# Designing a nanobody against an Enterococcus PqqD family protein

The target was a PqqD family protein from Enterococcus, possibly a single domain of it, and the binder was a 125-residue nanobody.

Target sequence: MLAINNKTTYDIRKNSIIISNGQDGFKLDDLVSITLFKEIVGKKKCSKKELISLTLSRFNLDEKQLSTVEQEVSNFISQLVAVNILEVI

Starting nanobody: EVQLVESGGGLVQPGGSLRLSCAASGVTFSDYYMGWFRQAPGKGREFVATHRISEYSDRTNYADSVKGRFTISRDNAGNSVYLQMNSLRAEDTAVYYCLFLRRRRPGSFDFDEYWGQGTQVTVSS

This is the structural model for those sequences.
Amino acid sequence: MLAINNKTTYDIRKNSIIISNGQDGFKLDDLVSITLFKEIVGKKKCSKKELISLTLSRFNLDEKQLSTVEQEVSNFISQLVAVNILEVI
Amino acid sequence: EVQLVESGGGLVQPGGSLRLSCAASGVTFSDYYMGWFRQAPGKGREFVATHRISEYSDRTNYADSVKGRFTISRDNAGNSVYLQMNSLRAEDTAVYYCLFLRRRRPGSFDFDEYWGQGTQVTVSS
């Protein structure tokens, strides 16, 4: 399960999300990244499987693209965890 | 092209210690993250620890499962990171991968991502 780290702050804007971990700042301006981050904020706790399913359904992707979506979601998660925006709970 | 070389893995008994090293070559940028993920058989890669390396910040971050037992550190140049692993447990058994994240543009969440080939850590009585 994944959650926003309790030290993370963010500002959701029209076409981006500005995020801080208290020491560094980030801008999400890619539609998929924005969609995934908003889902985690809204649900408070998400699994990787839920994020993959959301990506497939929200962007009308089929099983032929599953491997690519899994990799992209995995990279997104790894990067946000490494920079202390998300945590594994 | 950034290249990562991990070393320091091996077989240890529960309660033992190991120190992993990761050396980055080809680094021409001064603001990046280096750290460690691990992968046990049949599982995905799990975050272990990161070290932010910049002229203004030297911050570290750890997974809850390793806090108090593992310590990430760096050399003075910032091209190498080390993971001191103490009080090792069977559940720490995994291939440990070095991760290097370099921001492509200042202020963006857009990273060049580099992984090492991994080093095996086995904790077994």

The site on the target had two parts: a strand from D24 to L28, flanked by loop residues Q23 and D29, and a helix from N75 to V83, followed by N84 and I85. The nanobody met it with all three CDR loops and part of its framework. Numbering runs sequentially along each chain and follows no antibody scheme.

All structures and outcomes here are computational predictions, and none comes from an assay. Each design was made from the template, meaning the best design so far, and compared with it.

## CDR1 and the target's D24 and V83

Assuming the binder acquired Y33K, the complex was predicted to be far less stable. In the template, this CDR1 tyrosine hydrogen-bonded to target D24 and packed against target V83. Lysine might have paired with the aspartate, but no reliable pose emerged. A flexible, charged chain was probably a poor substitute for a ring beside the valine.

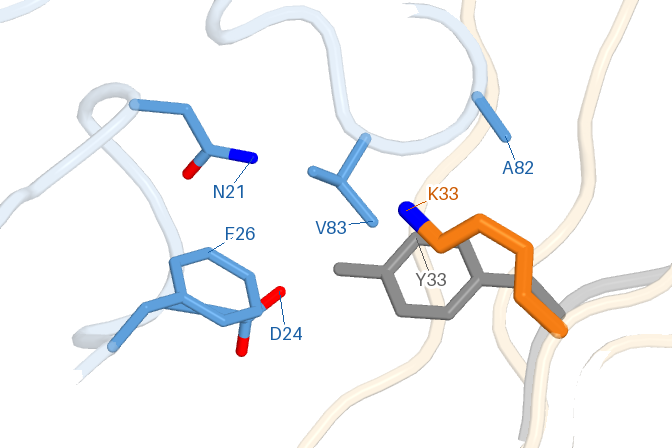
Y33K near target D24 and V83, with the old side chain in gray, the new one in orange and target residues in blue. Each close-up shows one of several predicted models, with close polar atoms joined by dashes; the description keeps to bonds found in a majority of the models.

With Y33F on the binder, predicted binding went down against the template. Phenylalanine kept the ring but lacked the hydroxyl that reached target D24, and the model could not place the binder confidently. The smaller loss than with lysine suggested that both ring and hydroxyl contributed in this template.

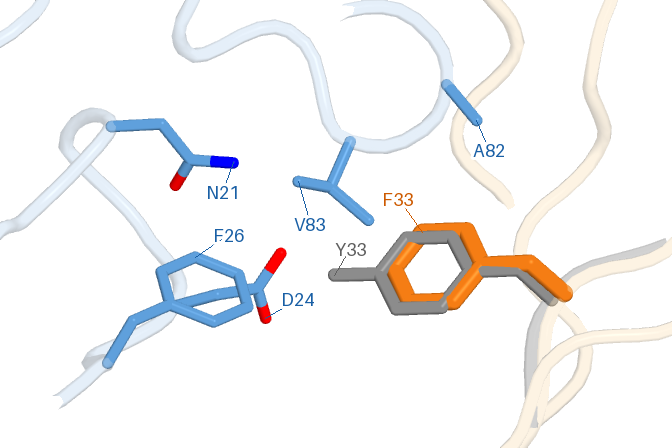
Y33F with target D24, F26 and V83.

## CDR3 along the target's strand and helix

The R103A+F109P change seemed to hurt modelled binding badly. Binder R103 had formed a salt bridge with target D24, hydrogen-bonded to the G25 backbone and leaned on F26. Binder F109 had nestled among target F26, L28, Q79 and L80 while pairing backbone to backbone with K27. Proline has neither an aromatic ring nor a backbone NH, so it was a plausible culprit, but this design had no dependable pose and could not separate the two changes.

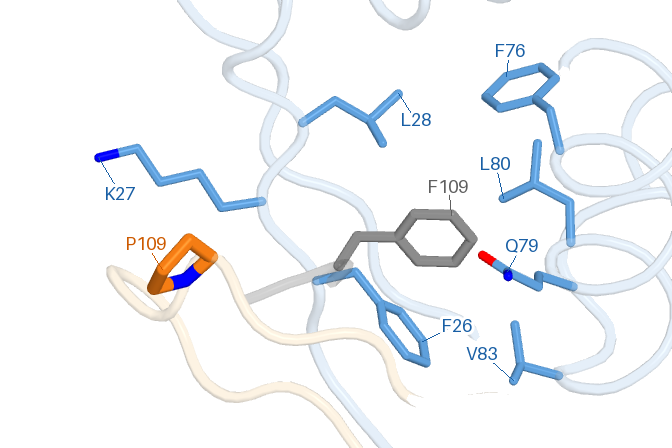
F109P, laid onto the template's pose, among target F26, K27, L28, Q79 and L80.

The predicted outcome of S108D was a destabilized complex. The binder's serine, in CDR3, had only grazed target F26 and K27. Aspartate might have attracted the lysine, yet the pose became uncertain. Repulsion from nearby target D29 was one possible reason.

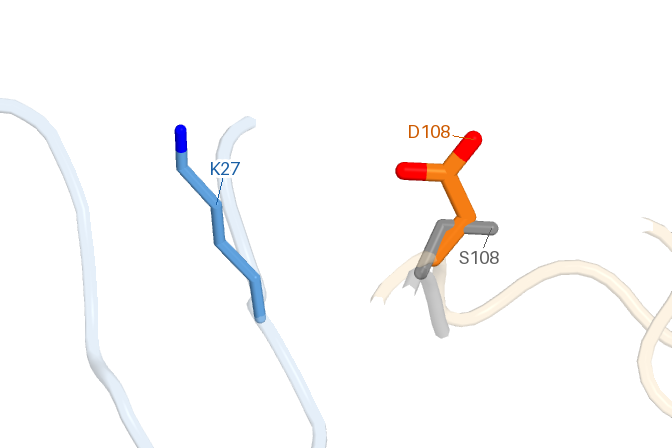
S108D beside target K27.

When the binder took on S108R, its predicted engagement was greatly enhanced. Arginine reached a salt bridge with target D29, although it also brought a positive charge close to K27, and binder F109 gained packing against target F76. The new pairing and packing apparently outweighed the repulsion. This design became the template.

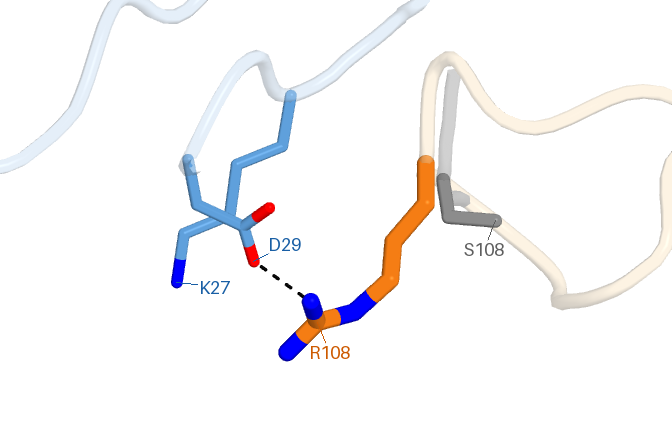
S108R with target K27 and D29.

Assuming the binder acquired L101I, the complex was expected to be much less stable. This CDR3 leucine had rested against Q79 on the target's helix, and the isoleucine design yielded no trustworthy pose. The two residues are equal in size and similarly hydrophobic, so branching next to the backbone may have spoiled a close fit.

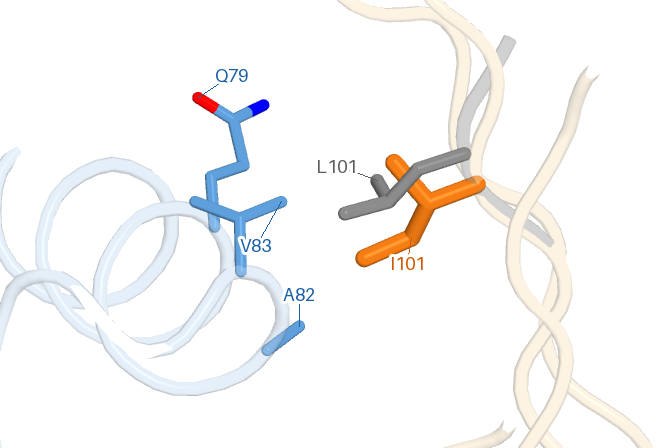
L101I facing target Q79, A82 and V83.

With R103T+F111R on the binder, computed binding fell far below the template's, and no pose was convincing. Threonine could not reproduce the salt bridge from binder R103 to target D24. In the same loop, arginine put a charge where binder F111 had lain against target F26 and Q79. Either change, or both, could have caused the loss.

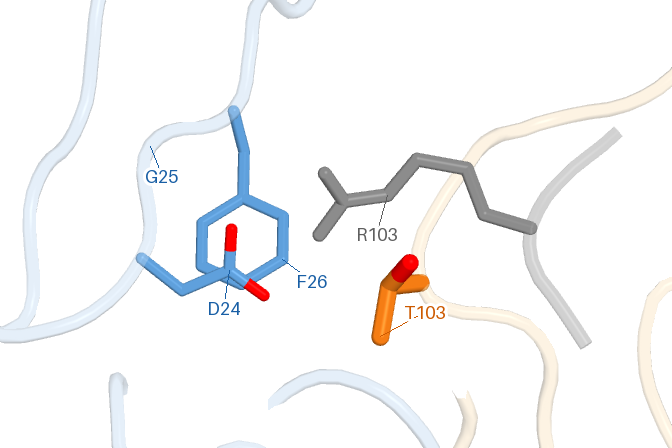
R103T, laid onto the template's pose, near target D24, G25 and F26.

The R108Y change seemed to help predicted binding. Tyrosine gave up the arginine's salt bridge and packed against both target K27 and D29, while binder R105 took over the pairing with D29. A neutral ring probably suited a spot between opposite charges, offering contact without repelling the lysine. The design carrying Y108 became the template.

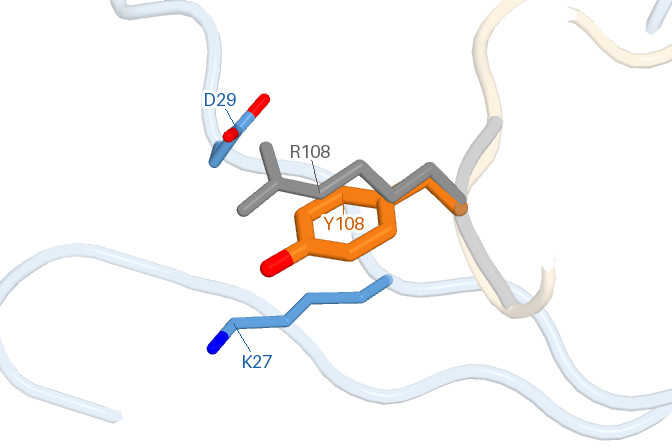
R108Y with target K27 and D29.

## The three loops around D24, D29 and the helix

The modelled outcome of Y33H+L101P was a strongly destabilized complex, with no settled pose. Histidine put a smaller, more polar ring where the binder's tyrosine had met target D24 and V83. Proline removed the leucine that covered target Q79 and constrained the CDR3 backbone. Both positions had already proved sensitive, so neither could be singled out.

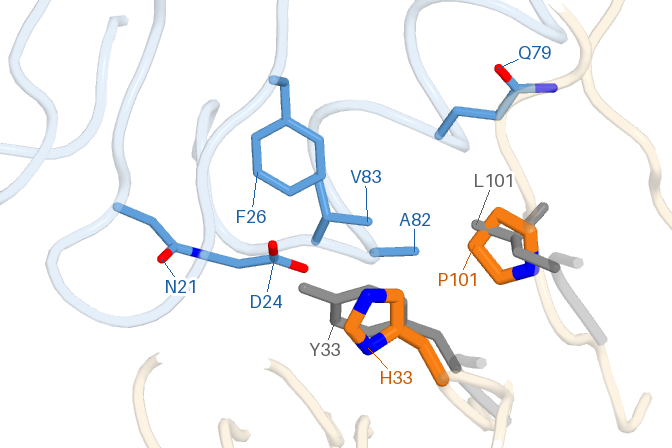
Y33H+L101P, laid onto the template's pose, near target D24, Q79 and V83.

When the binder took on Y56S+R103V, its engagement was predicted to be enhanced. Position 56, in CDR2, had no lasting contact with the target before or after. Valine at 103 surrendered the arginine's contacts with target D24, G25 and F26. Binder Y33 also lost its hydrogen bond to D24 and binder R52 its packing there, but binder R59 gained a salt bridge to that aspartate.

The contacts did not readily explain the gain, and neither change could take sole credit. They did show that R103 was dispensable in this setting, which pointed suspicion at F109P and F111R in the earlier pairs. Both changes were carried into the new template.

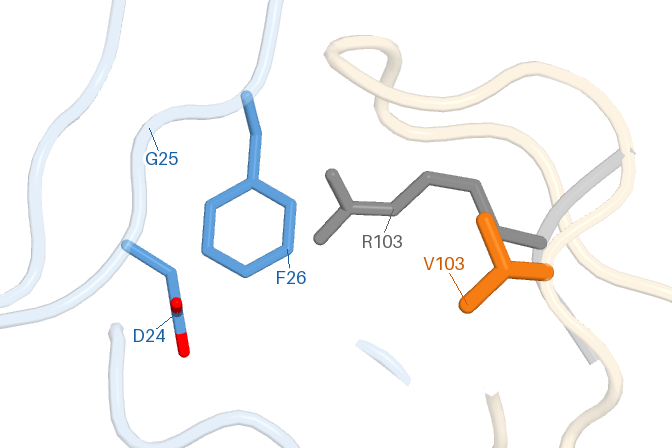
R103V near target D24, G25 and F26.

Assuming the binder acquired R52K+R105K, the complex was computed to be less stable. In CDR2, K52 kept the salt bridge to target D24 and added packing against it. In CDR3, K105 made no persistent contact, whereas arginine had paired with target D29. That missing bridge was the likelier cause, perhaps because lysine is shorter and lacks arginine's broad hydrogen-bonding tip, although the changes were not tested apart.

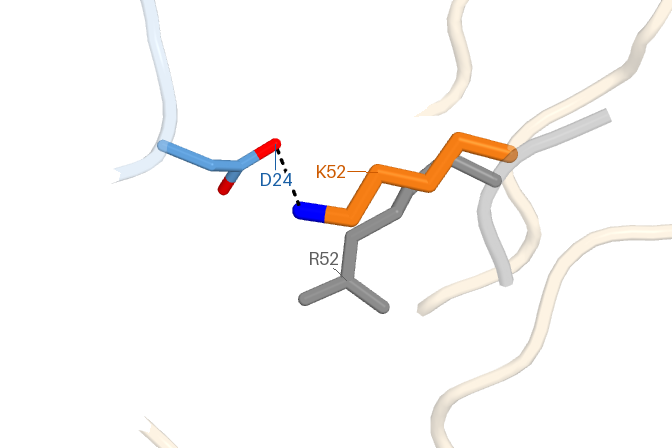
R52K beside target D24.

With F111V on the binder, predicted binding dropped sharply. In the template, the phenylalanine touched target F26, Q79 and V83, spanning strand and helix. Valine kept the hydrophobic character but was probably too small to cover that surface, and the binder's placement became unreliable.

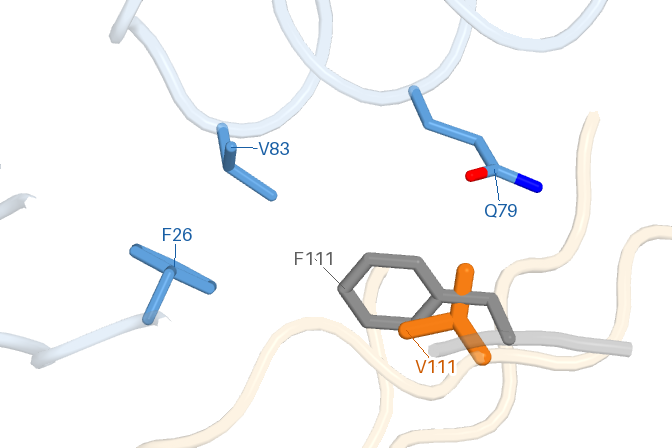
F111V with target F26, Q79 and V83.

The L101Y change seemed to hurt computed binding severely. A large ring replaced the leucine against target Q79, and no credible pose was found. Taken with the isoleucine result, this suggested a space that fitted leucine's particular shape and tolerated neither different branching nor extra bulk.

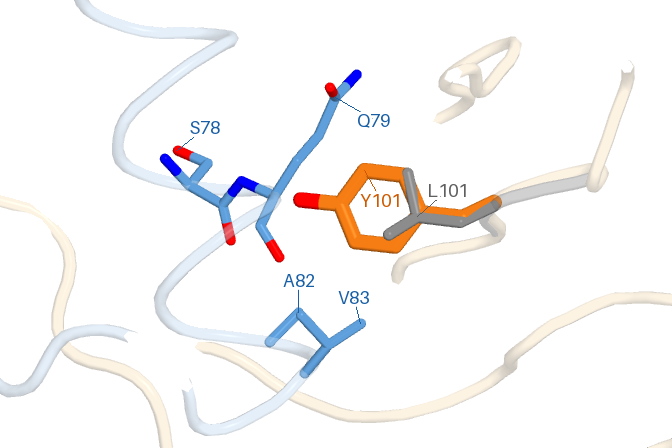
L101Y facing target S78, Q79, A82 and V83.

The expected outcome of Y33D was a greatly destabilized complex, again without a firm pose. By this stage the binder's tyrosine packed against target V83 but no longer hydrogen-bonded to D24. Aspartate removed the ring and brought a negative charge near D24, and both effects probably counted against it.

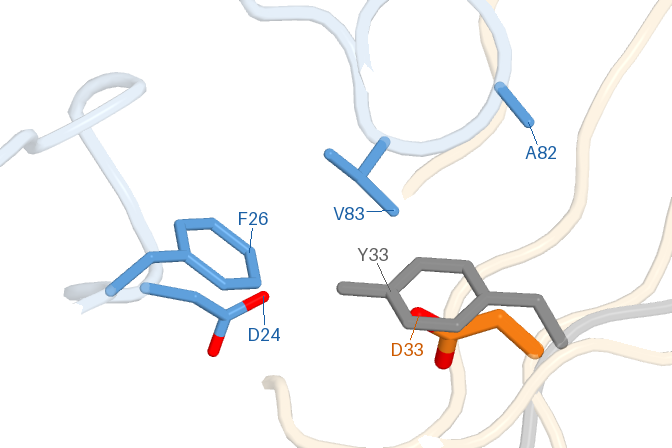
Y33D, laid onto the template's pose, near target D24, F26 and V83.

## The edges of the site at A82 and D29

When the binder took on L99Y, its predicted engagement was roughly preserved. This CDR3 leucine had only brushed target A82, whereas tyrosine packed against it and hydrogen-bonded to its backbone. However, binder T50 lost its own hydrogen bond to that backbone, and binder N61 lost its bond to target N84. Gains and losses apparently cancelled, and the template kept L99.

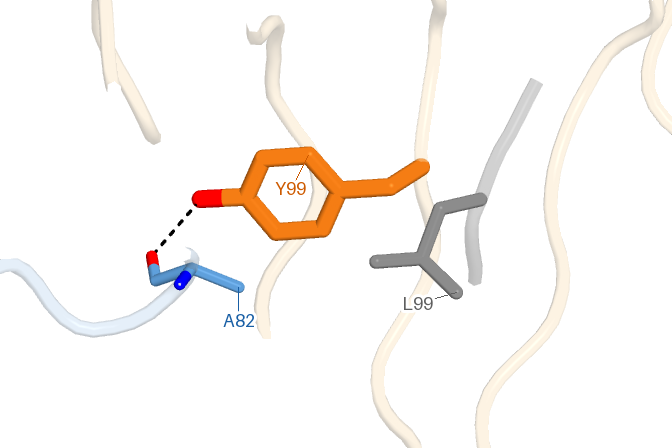
L99Y beside target A82.

Assuming the binder acquired R105S, the complex was predicted to be less stable. Serine lost the salt bridge to target D29 and found no regular partner. Binder F109 also lost its packing against target I85, while binder Y33 regained its hydrogen bond to D24. This single change supported the inference from the lysine pair that R105 was useful opposite D29, and the arginine stayed.

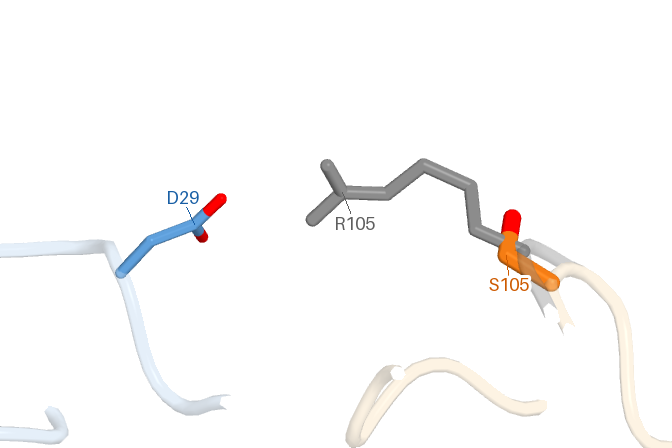
R105S near target D29.

## What the target wants from a binder

The best design overall carried Y56S+R103V+S108Y. Its predicted binding was far better than the starting nanobody's, and its interface was modelled with confidence.

Final nanobody: EVQLVESGGGLVQPGGSLRLSCAASGVTFSDYYMGWFRQAPGKGREFVATHRISESSDRTNYADSVKGRFTISRDNAGNSVYLQMNSLRAEDTAVYYCLFLRVRRPGYFDFDEYWGQGTQVTVSS

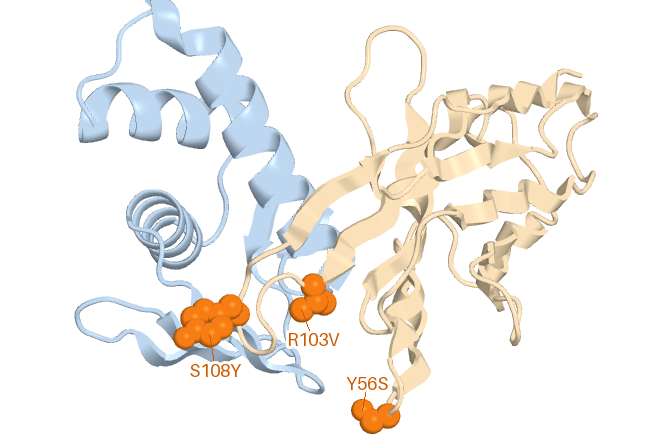
The final complex, with the target in pale blue, the binder in pale orange and the side chains that differ from the start as orange spheres.

The predictions favored large aromatic side chains between the target's strand and helix. Binder F109 lay against target F26, L28, F76, Q79, L80 and I85, and binder F111 covered F26, Q79 and V83. Beside them, the models preferred leucine at 101 against target Q79 and tyrosine at 33 against V83. Binder G107 and F109 also paired with the backbone of target K27.

At the acidic edges, the predictions favored arginines: binder R52 and R59 for target D24, and binder R105 for D29. Position 108, next to both target K27 and D29, did best with a neutral tyrosine. Binder F37, F47, T50, N61 and E113 completed the contacts along the helix and the loop after it, but were never varied.

The changes to avoid, according to these predictions, were charges at binder position 33, aspartate at 108, a smaller side chain at 111, a reshaped one at 101 and the loss of arginine at 105. Proline in CDR3 appeared only in pairs, both of which fared poorly. New contacts were no guarantee of better predicted binding when they came at the cost of existing ones.